User: The target is a bacterial methylated-DNA--protein-cysteine methyltransferase: MTDKTASELKEYFSGRRKSFDIPLAPQGTQFQRNVWDALCQIPYGETRTYKEIAKAIGKPNASRAVGMANNKNSILLLIPCHRVIGSNGSLVGYAGGIDIKEKLLQLEQNNKFTEE

The starting antibody Fv, numbered sequentially along each chain: VH: DVQLQESGPSLVKPSQTLSLTCSVTGDSISRGFWSWIRKFPGNRLEYMGYVFGARTTYYNPSLKSRISITRDTSKNQYYLDLNSVTTEDTATYYCANLGRSYWGQGTLVTVSA VL: DIVLTQSPATLSVTPGNSVSLSCRASQSVGNFLHWYQQKSHESPRLLIKYVTSLESGIPSRFRGRGRGTRFRLSINSVETEDFGMYFCQQSNRRPYTFGGGTKLEIK

The predicted pose of the binder on its target:
């Protein structure tokens, strides 16, 4: 972890940082990388369903596979898998645990309209 | 603008179920953390729990199996059921979404024989 | 449960003067500490989120500081609309808990 990464994470958890200026090269299949790229397009303070992500990558019937790819994200926070929710709006599946997902979503919702 | 409005009885007898409705306008309850919070006489606030989506709930352990929070997205309403109330449940009840800083006006419920 | 202890219970102040309110947590809450104002017959209003971040529409005379277990809310040059109850609230661990409040009243 670089000093820049640690600094940006501190700013994020204070509610002041909405995006990260850190280059990423996550390892995975082409499908996994497509999912992770789509996750990165979810705006701060917003959520998308697995079905919406499947549609965004051109594979509208692949919601379950999107969920599996989401759970294989090795770069939590920087690839915002916490912003994906169940197709019925349910708070499900997060590699860091559901209690952490709740905290991240509330942090972002509280600060969505706050200036950086 | 988003508005949350509590409705329900202002008086409930001990051992009965307290049932409240939160009507939400200006935002959809299909996403987010939709909560109930109560304020006792003496200014003590207690977070009661939330519903998120169709099946995700959290309940304060202090309320254990007495509490149920449900929703109806077609009416854009969510509900509190608190079973087996006692006079200790007398409080002002708020519906709230803390993530979005939404609060209802609150409704006083008195539990009295 | 994380207990939040606020002091003083009541704070009397002449408008124009500055005040500081204390909130102490029984264990660390990280940055997950928030401040609310509640006036008579109103719902709580968020002032400060995540220790230091001012909620939109809240005057800059409100400032938060602290870390871990010790937090303060400052109000510079108190105005008449500032009188009422102030609560700290933590969202670090469930159940979320509130402090017992500080009543800010006119001297």
């Amino acid at each position: 972890m670089t000093d820049k990464t640690a600094s940006e994470l501190k700013e994020y958890f204070s509610g002041r940082r909405k995006s990260f200026d850190i280059p990423l090269a996550p390892q995975g299949t082409q499908f996994q990388r497509n999912v992770w790229d789509a996750l990165c397009q979810i705006p701060y303070g917003e959520t998308r369903t697995y079905k919406e992500i499947a549609k965004a990558i051109g594979k509208p019937n692949a919601s379950r596979a999107v969920g599996m790819a989401n759970n294989k994200n090795s770069i939590l926070l920087l690839i915002p898998c916490h912003r994906v929710i169940g197709s019925n709006g349910s708070l499900v599946g997060y590699a860091g645990g559901i209690d952490i997902k709740e905290k991240l979503l509330q942090l972002e919702q509280n600060n969505k309209f706050t200036e950086e | 603008d988003v508005q949350l409005q509590e409705s329900g009885p202002s008086l409930v007898k001990p051992s009965q179920t307290l049932s409240l409705t939160c009507s939400v306008t200006g935002d959809s309850i299909s996403r987010g953390f939709w909560s109930w919070i109560r304020k006792f006489p003496g200014n003590r606030l207690e977070y009661m729990g939330y519903v998120f989506g169709a099946r995700t709930t959290y309940y304060n352990p202090s309320l254990k199996s007495r509490i149920s929070i449900t929703r109806d997205t077609s009416k854009n309403q969510y509900y509190l059921d608190l079973n087996s109330v006692t006079t200790e449940d007398t409080a002002t009840y708020y519906c709230a979404n803390l993530g979005r800083s939404y609060w209802g006006q609150g409704t006083l419920v008195t539990v009295s024989a | 449960d994380i207990v939040l202890t606020q002091s003083p219970a009541t704070l009397s102040v002449t408008p124009g003067n500055s005040v500081s309110l204390s909130c102490r947590a029984s264990q660390s809450v990280g940055n997950f500490l928030h401040w609310y104002q509640q006036k008579s017959h109103e719902s709580p209003r968020l002032l400060i989120k995540y220790v230091t971040s001012l909620e939109s529409g809240i005057p800059s005379r409100f400032r938060g500081r602290g870390r871990g277990t010790r937090f303060r809310l400052s109000i510079n040059s108190v105005e008449t609309e500032d009188f009422g109850m102030y609560f700290c609230q933590q969202s670090n661990r469930r159940p979320y808990t509130f402090g017992g409040g500080t009543k800010l009243e006119i001297k």

Reply: All structures and effects on binding here come from computational predictions, not measurements.

User: The first step is light Lys49Tyr. What does the lysine touch, and how does the mutation fare?

Reply: This framework lysine hydrogen-bonds to the target's Asn110 backbone and Thr114, and rests against Asn111. The mutation is expected to reduce affinity. No reliable pose emerges, but a rigid ring may be unable to reach these polar partners as a flexible amine does.

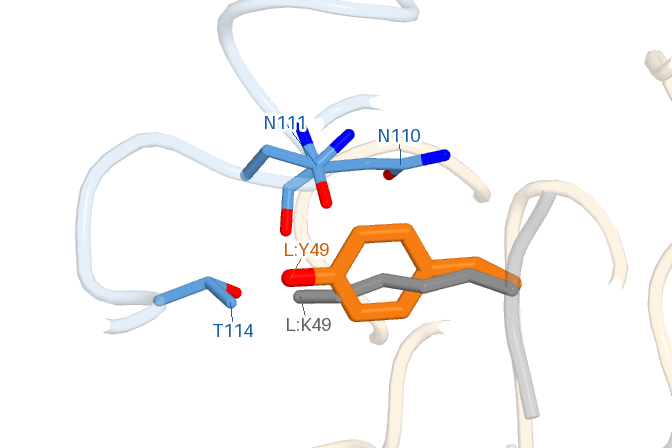
Light Lys49Tyr overlaid on the earlier pose near Asn110, Asn111 and Thr114, with the old side chain gray, the new one orange and target residues blue. The close-ups each come from a single predicted structure, whose polar contacts are dashed; a bond that most other predictions lack is treated as absent in the text.

User: What about light Phe32Met?

Reply: Phe32, in CDR-L1, lies against target Lys103. Methionine comes out behind in the prediction. Its placement is uncertain, though a flat ring plausibly supports the lysine's long side chain better.

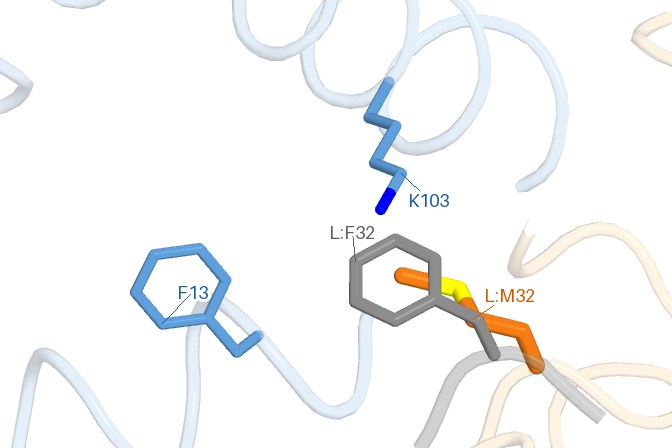
Light Phe32Met with target Phe13 and Lys103.

User: And light Ser91Leu?

Reply: This CDR-L3 serine only grazes target Lys103. Predicted binding is essentially unchanged. Leucine brushes Lys103 and Gln106, apparently too lightly to matter, and the starting design remains the incumbent.

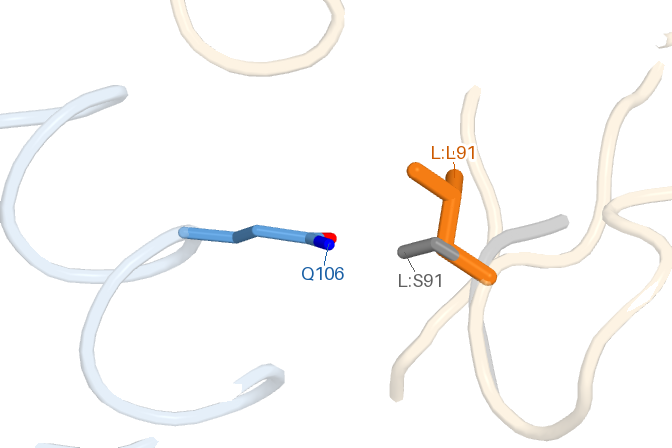
Light Ser91Leu beside target Gln106.

User: What happens with heavy Tyr50Ser?

Reply: Heavy Tyr50, in CDR-H2, leans on target Glu102 and hydrogen-bonds to it. Serine underperforms in silico. There is no dependable pose to inspect, but its hydroxyl probably sits too close to the backbone to reach the glutamate.

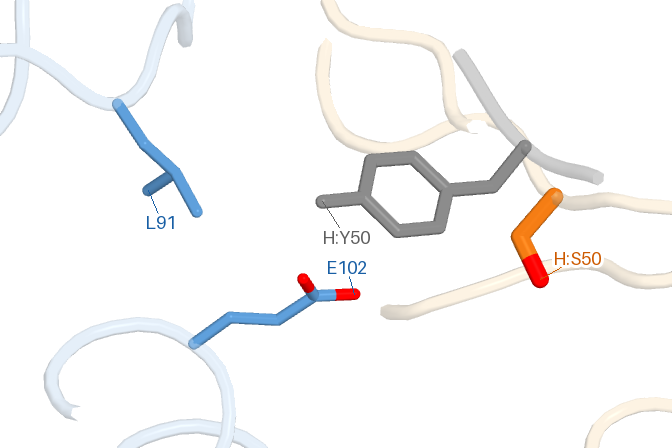
Heavy Tyr50Ser with target Leu91 and Glu102.

User: How does heavy Gly32Lys/light Asn31Gly do?

Reply: Heavy Gly32, in CDR-H1, skims target Gln109, while light Asn31, in CDR-L1, skims Phe13 and Ser14. The pair is predicted to boost binding greatly and becomes the incumbent.

Lys32 settles against Gln109, and Gly31 has no lasting contact. Heavy Phe33 and Ala54 gain backbone hydrogen bonds to target Gln109 and Asn88, respectively. Meanwhile heavy Phe33 leaves target Leu91, and hydrogen bonds from heavy Thr56 to Leu91 and heavy Gly99 to Asn110 disappear. A closer fit around Gln109 may explain the gain, but neither mutation can be credited alone.

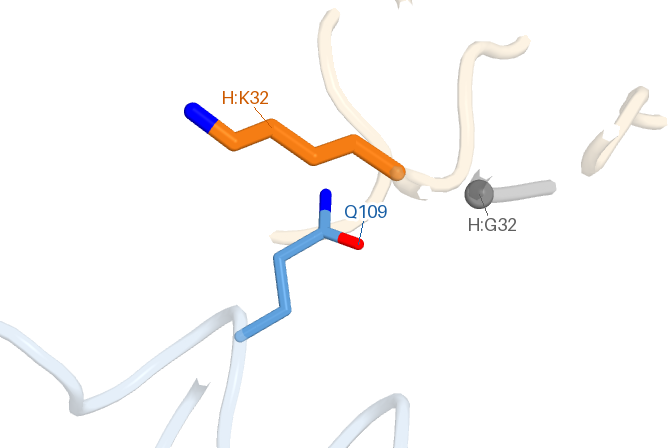
Heavy Gly32Lys beside target Gln109.

User: What does heavy Phe33Gln/Phe52Met do to that design?

Reply: Phe33, in CDR-H1, covers target Leu105, Gln106 and Gln109, besides its backbone bond. Phe52, in CDR-H2, covers Ile85, Gly89 and Leu91. Replacing both is expected to hurt badly. The model finds no trustworthy pose. Removing the rings probably strips cover from a largely hydrophobic patch, though each mutation's share is unknown.

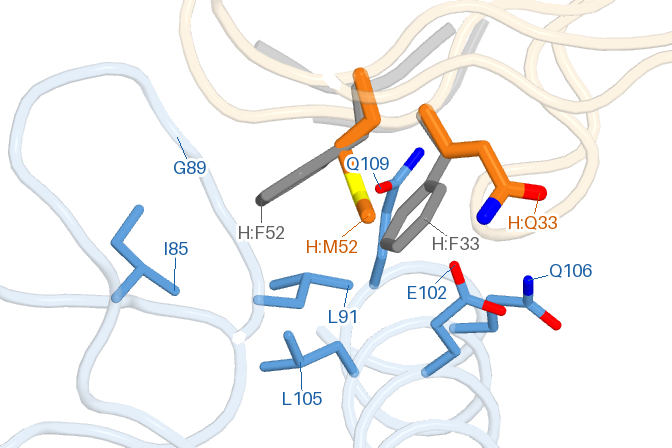
Heavy Phe33Gln/Phe52Met overlaid on the earlier pose, with target Ile85, Gly89, Leu91, Glu102, Leu105, Gln106 and Gln109.

User: And light Ser53Thr?

Reply: Ser53, in CDR-L2, hydrogen-bonds to the backbone of target Ser14. Threonine is expected to enhance affinity and joins the incumbent. It keeps that bond and adds one to target Arg16, perhaps because its methyl group holds the hydroxyl in a useful orientation.

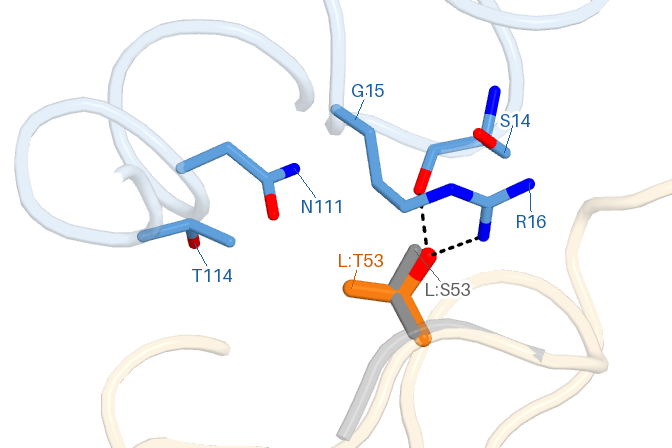
Light Ser53Thr with target Ser14, Gly15, Arg16, Asn111 and Thr114.

User: What about heavy Ala54Gly?

Reply: Ala54, in CDR-H2, nestles against target Asn88, and their backbones share a hydrogen bond. Glycine comes out ahead in the prediction and is carried forward. It makes only faint contact with Asn88, so its contacts do not explain the gain. Extra backbone freedom may let the loop settle more comfortably.

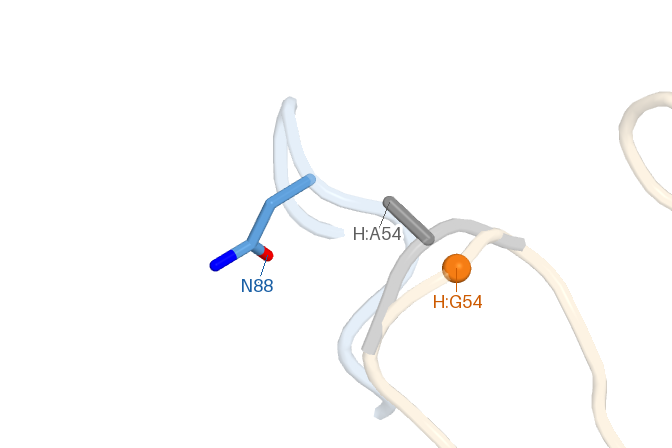
Heavy Ala54Gly beside target Asn88.

User: How does heavy Arg31Gly/Gly99Ala compare?

Reply: Arg31, in CDR-H1, forms a salt bridge with target Glu52, hydrogen-bonds to the Thr47 backbone and touches Ile85. Gly99, in CDR-H3, just brushes Asn110. Together the mutations are predicted to diminish binding sharply.

Gly31 offers only a backbone bond to Gln109. Ala99 presses against Gln106, Gln109 and Asn110 and bonds to Asn110 through its backbone, but heavy Lys32 loses its contact with Gln109, as does the Phe33 backbone. The missing arginine and crowding at position 99 could both contribute.

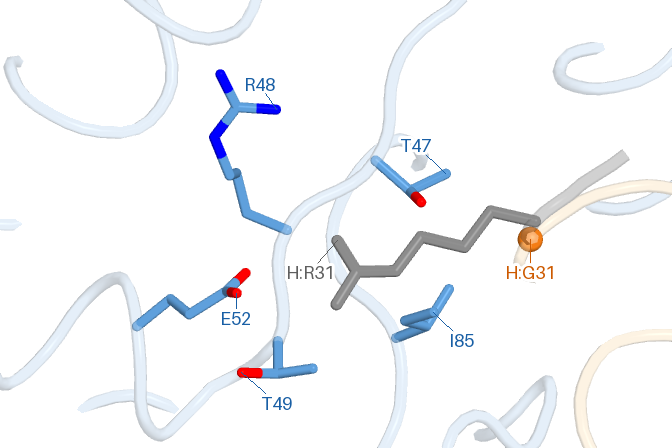
Heavy Arg31Gly with target Thr47, Arg48, Thr49, Glu52 and Ile85.

User: And heavy Gly99Asp by itself?

Reply: The incumbent's glycine has only that light touch on target Asn110. Aspartate falls far behind in the prediction. It meets Gln106 and Gln109 and makes a backbone bond with Asn110, yet the same Lys32 and Phe33 interactions with Gln109 vanish. This recurrence suggests that a side chain here displaces more valuable contacts.

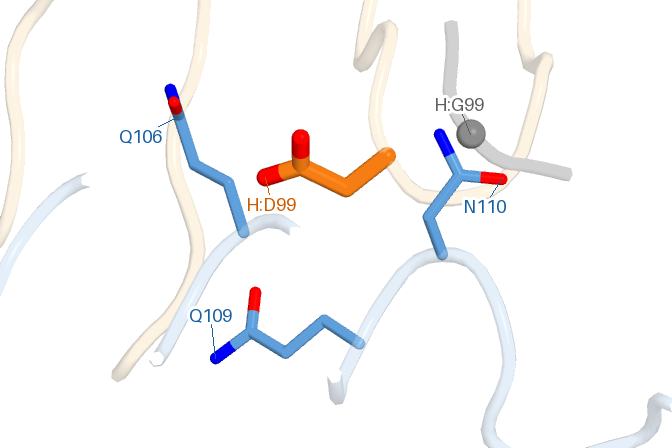
Heavy Gly99Asp with target Gln106, Gln109 and Asn110.

User: What is predicted for heavy Phe33Ile?

Reply: Phe33 now spreads across target Glu102, Leu105, Gln106 and Gln109, with its backbone bonded to Gln109. Isoleucine is expected to reduce affinity substantially. It retains only the backbone bond, and a new salt bridge between light Arg94 and target Asp99 does not compensate. Hydrophobicity alone seems insufficient without the ring's breadth and reach.

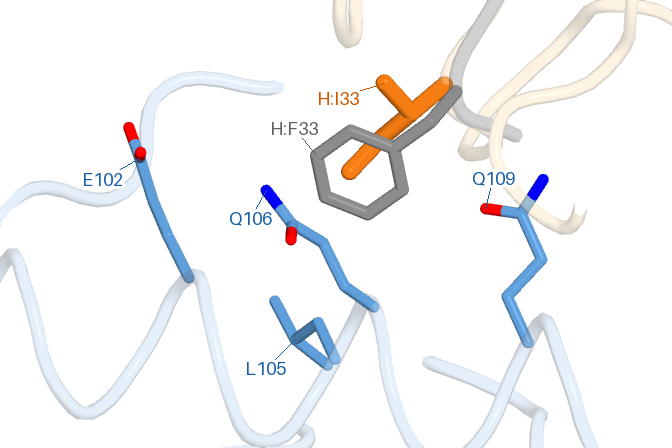
Heavy Phe33Ile with target Glu102, Leu105, Gln106 and Gln109.

User: What about heavy Tyr50Ala?

Reply: The tyrosine still rests on target Glu102 and hydrogen-bonds to it. Alanine underperforms in silico by a wide margin. It has no stable target contact, heavy Phe33 loses its hold on Gln109, and heavy Thr56 loses its bond to the target's Gly89 backbone. The tyrosine may therefore also brace its neighbours.

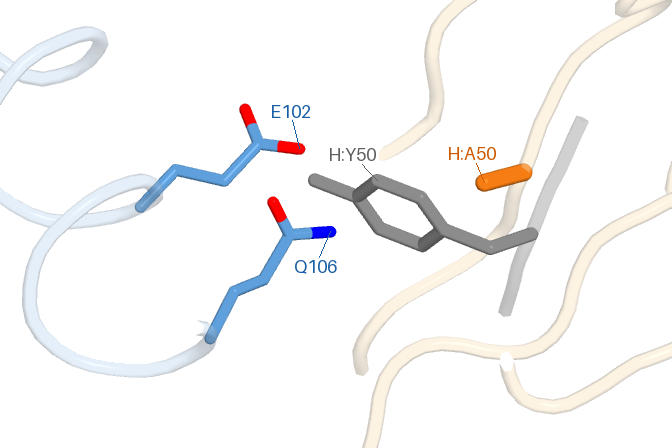
Heavy Tyr50Ala with target Glu102 and Gln106.

User: And heavy Tyr50Ser on this incumbent?

Reply: It replaces the same ring and hydroxyl at target Glu102, and is expected to hurt, though less severely than alanine. Serine makes no sustained contact either, and the heavy chain again loses interactions with Gln109 and Gly89. Light Arg94 gains the bridge to target Asp99, but both small residues appear to lack the necessary reach.

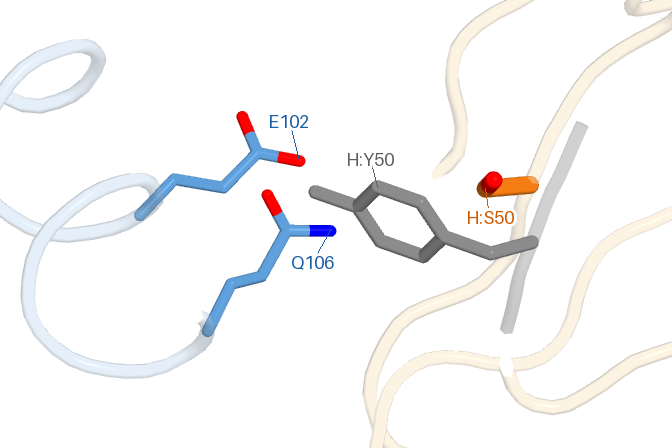
Heavy Tyr50Ser with target Glu102 and Gln106.

User: How does heavy Arg55Gly/light Asn92Lys fare?

Reply: Arg55, in CDR-H2, lies against target Asn88, bonded backbone to backbone. Asn92, in CDR-L3, hydrogen-bonds to target Lys103 through both backbone and side chain. The combination is predicted to diminish binding markedly.

Neither replacement holds onto the target, the pose shifts, and heavy-chain hydrogen bonds to Gln109 and Glu102 are lost. Lys92 might repel Lys103, and Gly55 might loosen its loop, but their effects cannot be separated.

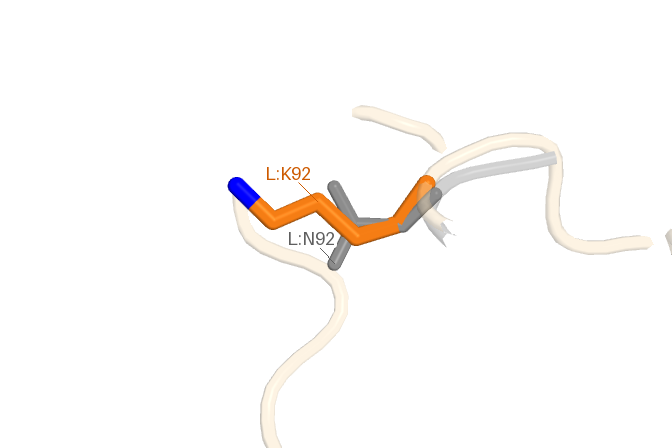
Light Asn92Lys, with the old binder overlaid on the new pose and no target residue close enough to draw.

User: What about light Thr53Ser?

Reply: Thr53 hydrogen-bonds to target Arg16 and the Ser14 backbone. Restoring serine comes out behind in the prediction, so threonine stays. Only the Ser14 bond survives, supporting the inference that the Arg16 bond underlies threonine's advantage.

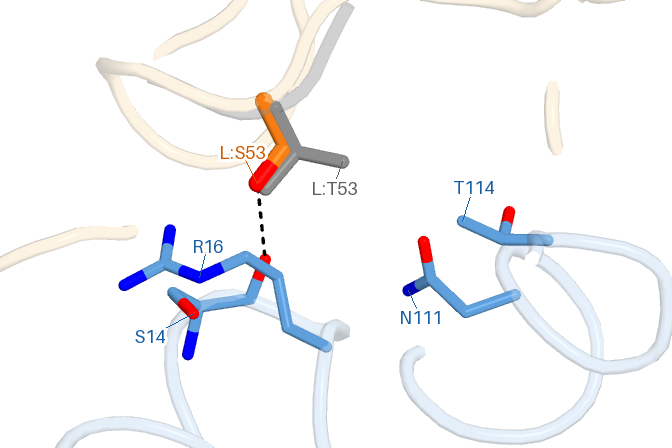
Light Thr53Ser with target Ser14, Arg16, Asn111 and Thr114.

User: Which design is best overall?

Reply: The incumbent carrying heavy Gly32Lys/Ala54Gly and light Asn31Gly/Ser53Thr has a confidently modelled interface and is predicted to bind far better than the starting design.

Its sequence is: VH: DVQLQESGPSLVKPSQTLSLTCSVTGDSISRKFWSWIRKFPGNRLEYMGYVFGGRTTYYNPSLKSRISITRDTSKNQYYLDLNSVTTEDTATYYCANLGRSYWGQGTLVTVSA VL: DIVLTQSPATLSVTPGNSVSLSCRASQSVGGFLHWYQQKSHESPRLLIKYVTTLESGIPSRFRGRGRGTRFRLSINSVETEDFGMYFCQQSNRRPYTFGGGTKLEIK

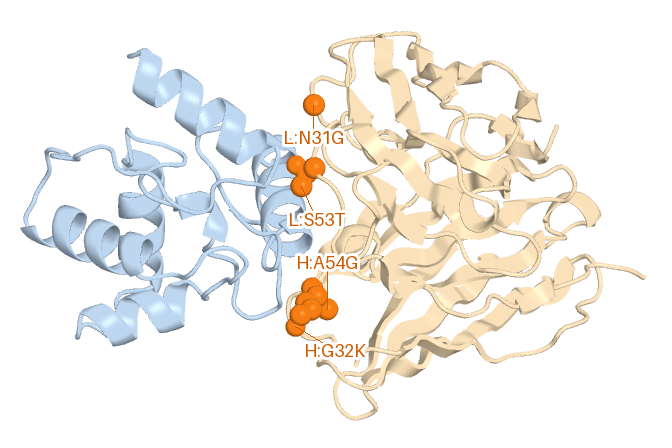
The final complex, with the target pale blue, the binder pale orange and side chains that differ from the start as orange spheres.

User: What does this target want from a binder?

Reply: The predictions favor aromatic residues along the target helix from Glu102 to Asn111: heavy Phe33 across Leu105 and its neighbours, heavy Tyr50 reaching Glu102, and light Phe32 against Lys103. Around them, they favor a long polar side chain, as in light Lys49, near Asn110 and Thr114, and threonine at light 53 to link Ser14 and Arg16.

Glycine is preferred at heavy 54 and 99. Heavy Lys32 against Gln109 is favored together with light Gly31. Heavy Arg31, Phe52 and Arg55 and light Asn92 look worth keeping for their contacts with target Glu52, Leu91, Asn88 and Lys103, respectively, although each is changed only within a pair.

The predictions argue against trading the interface rings for smaller or nonaromatic side chains, and against filling the space at heavy 99, where added contacts come at the expense of the neighbouring hold on Gln109.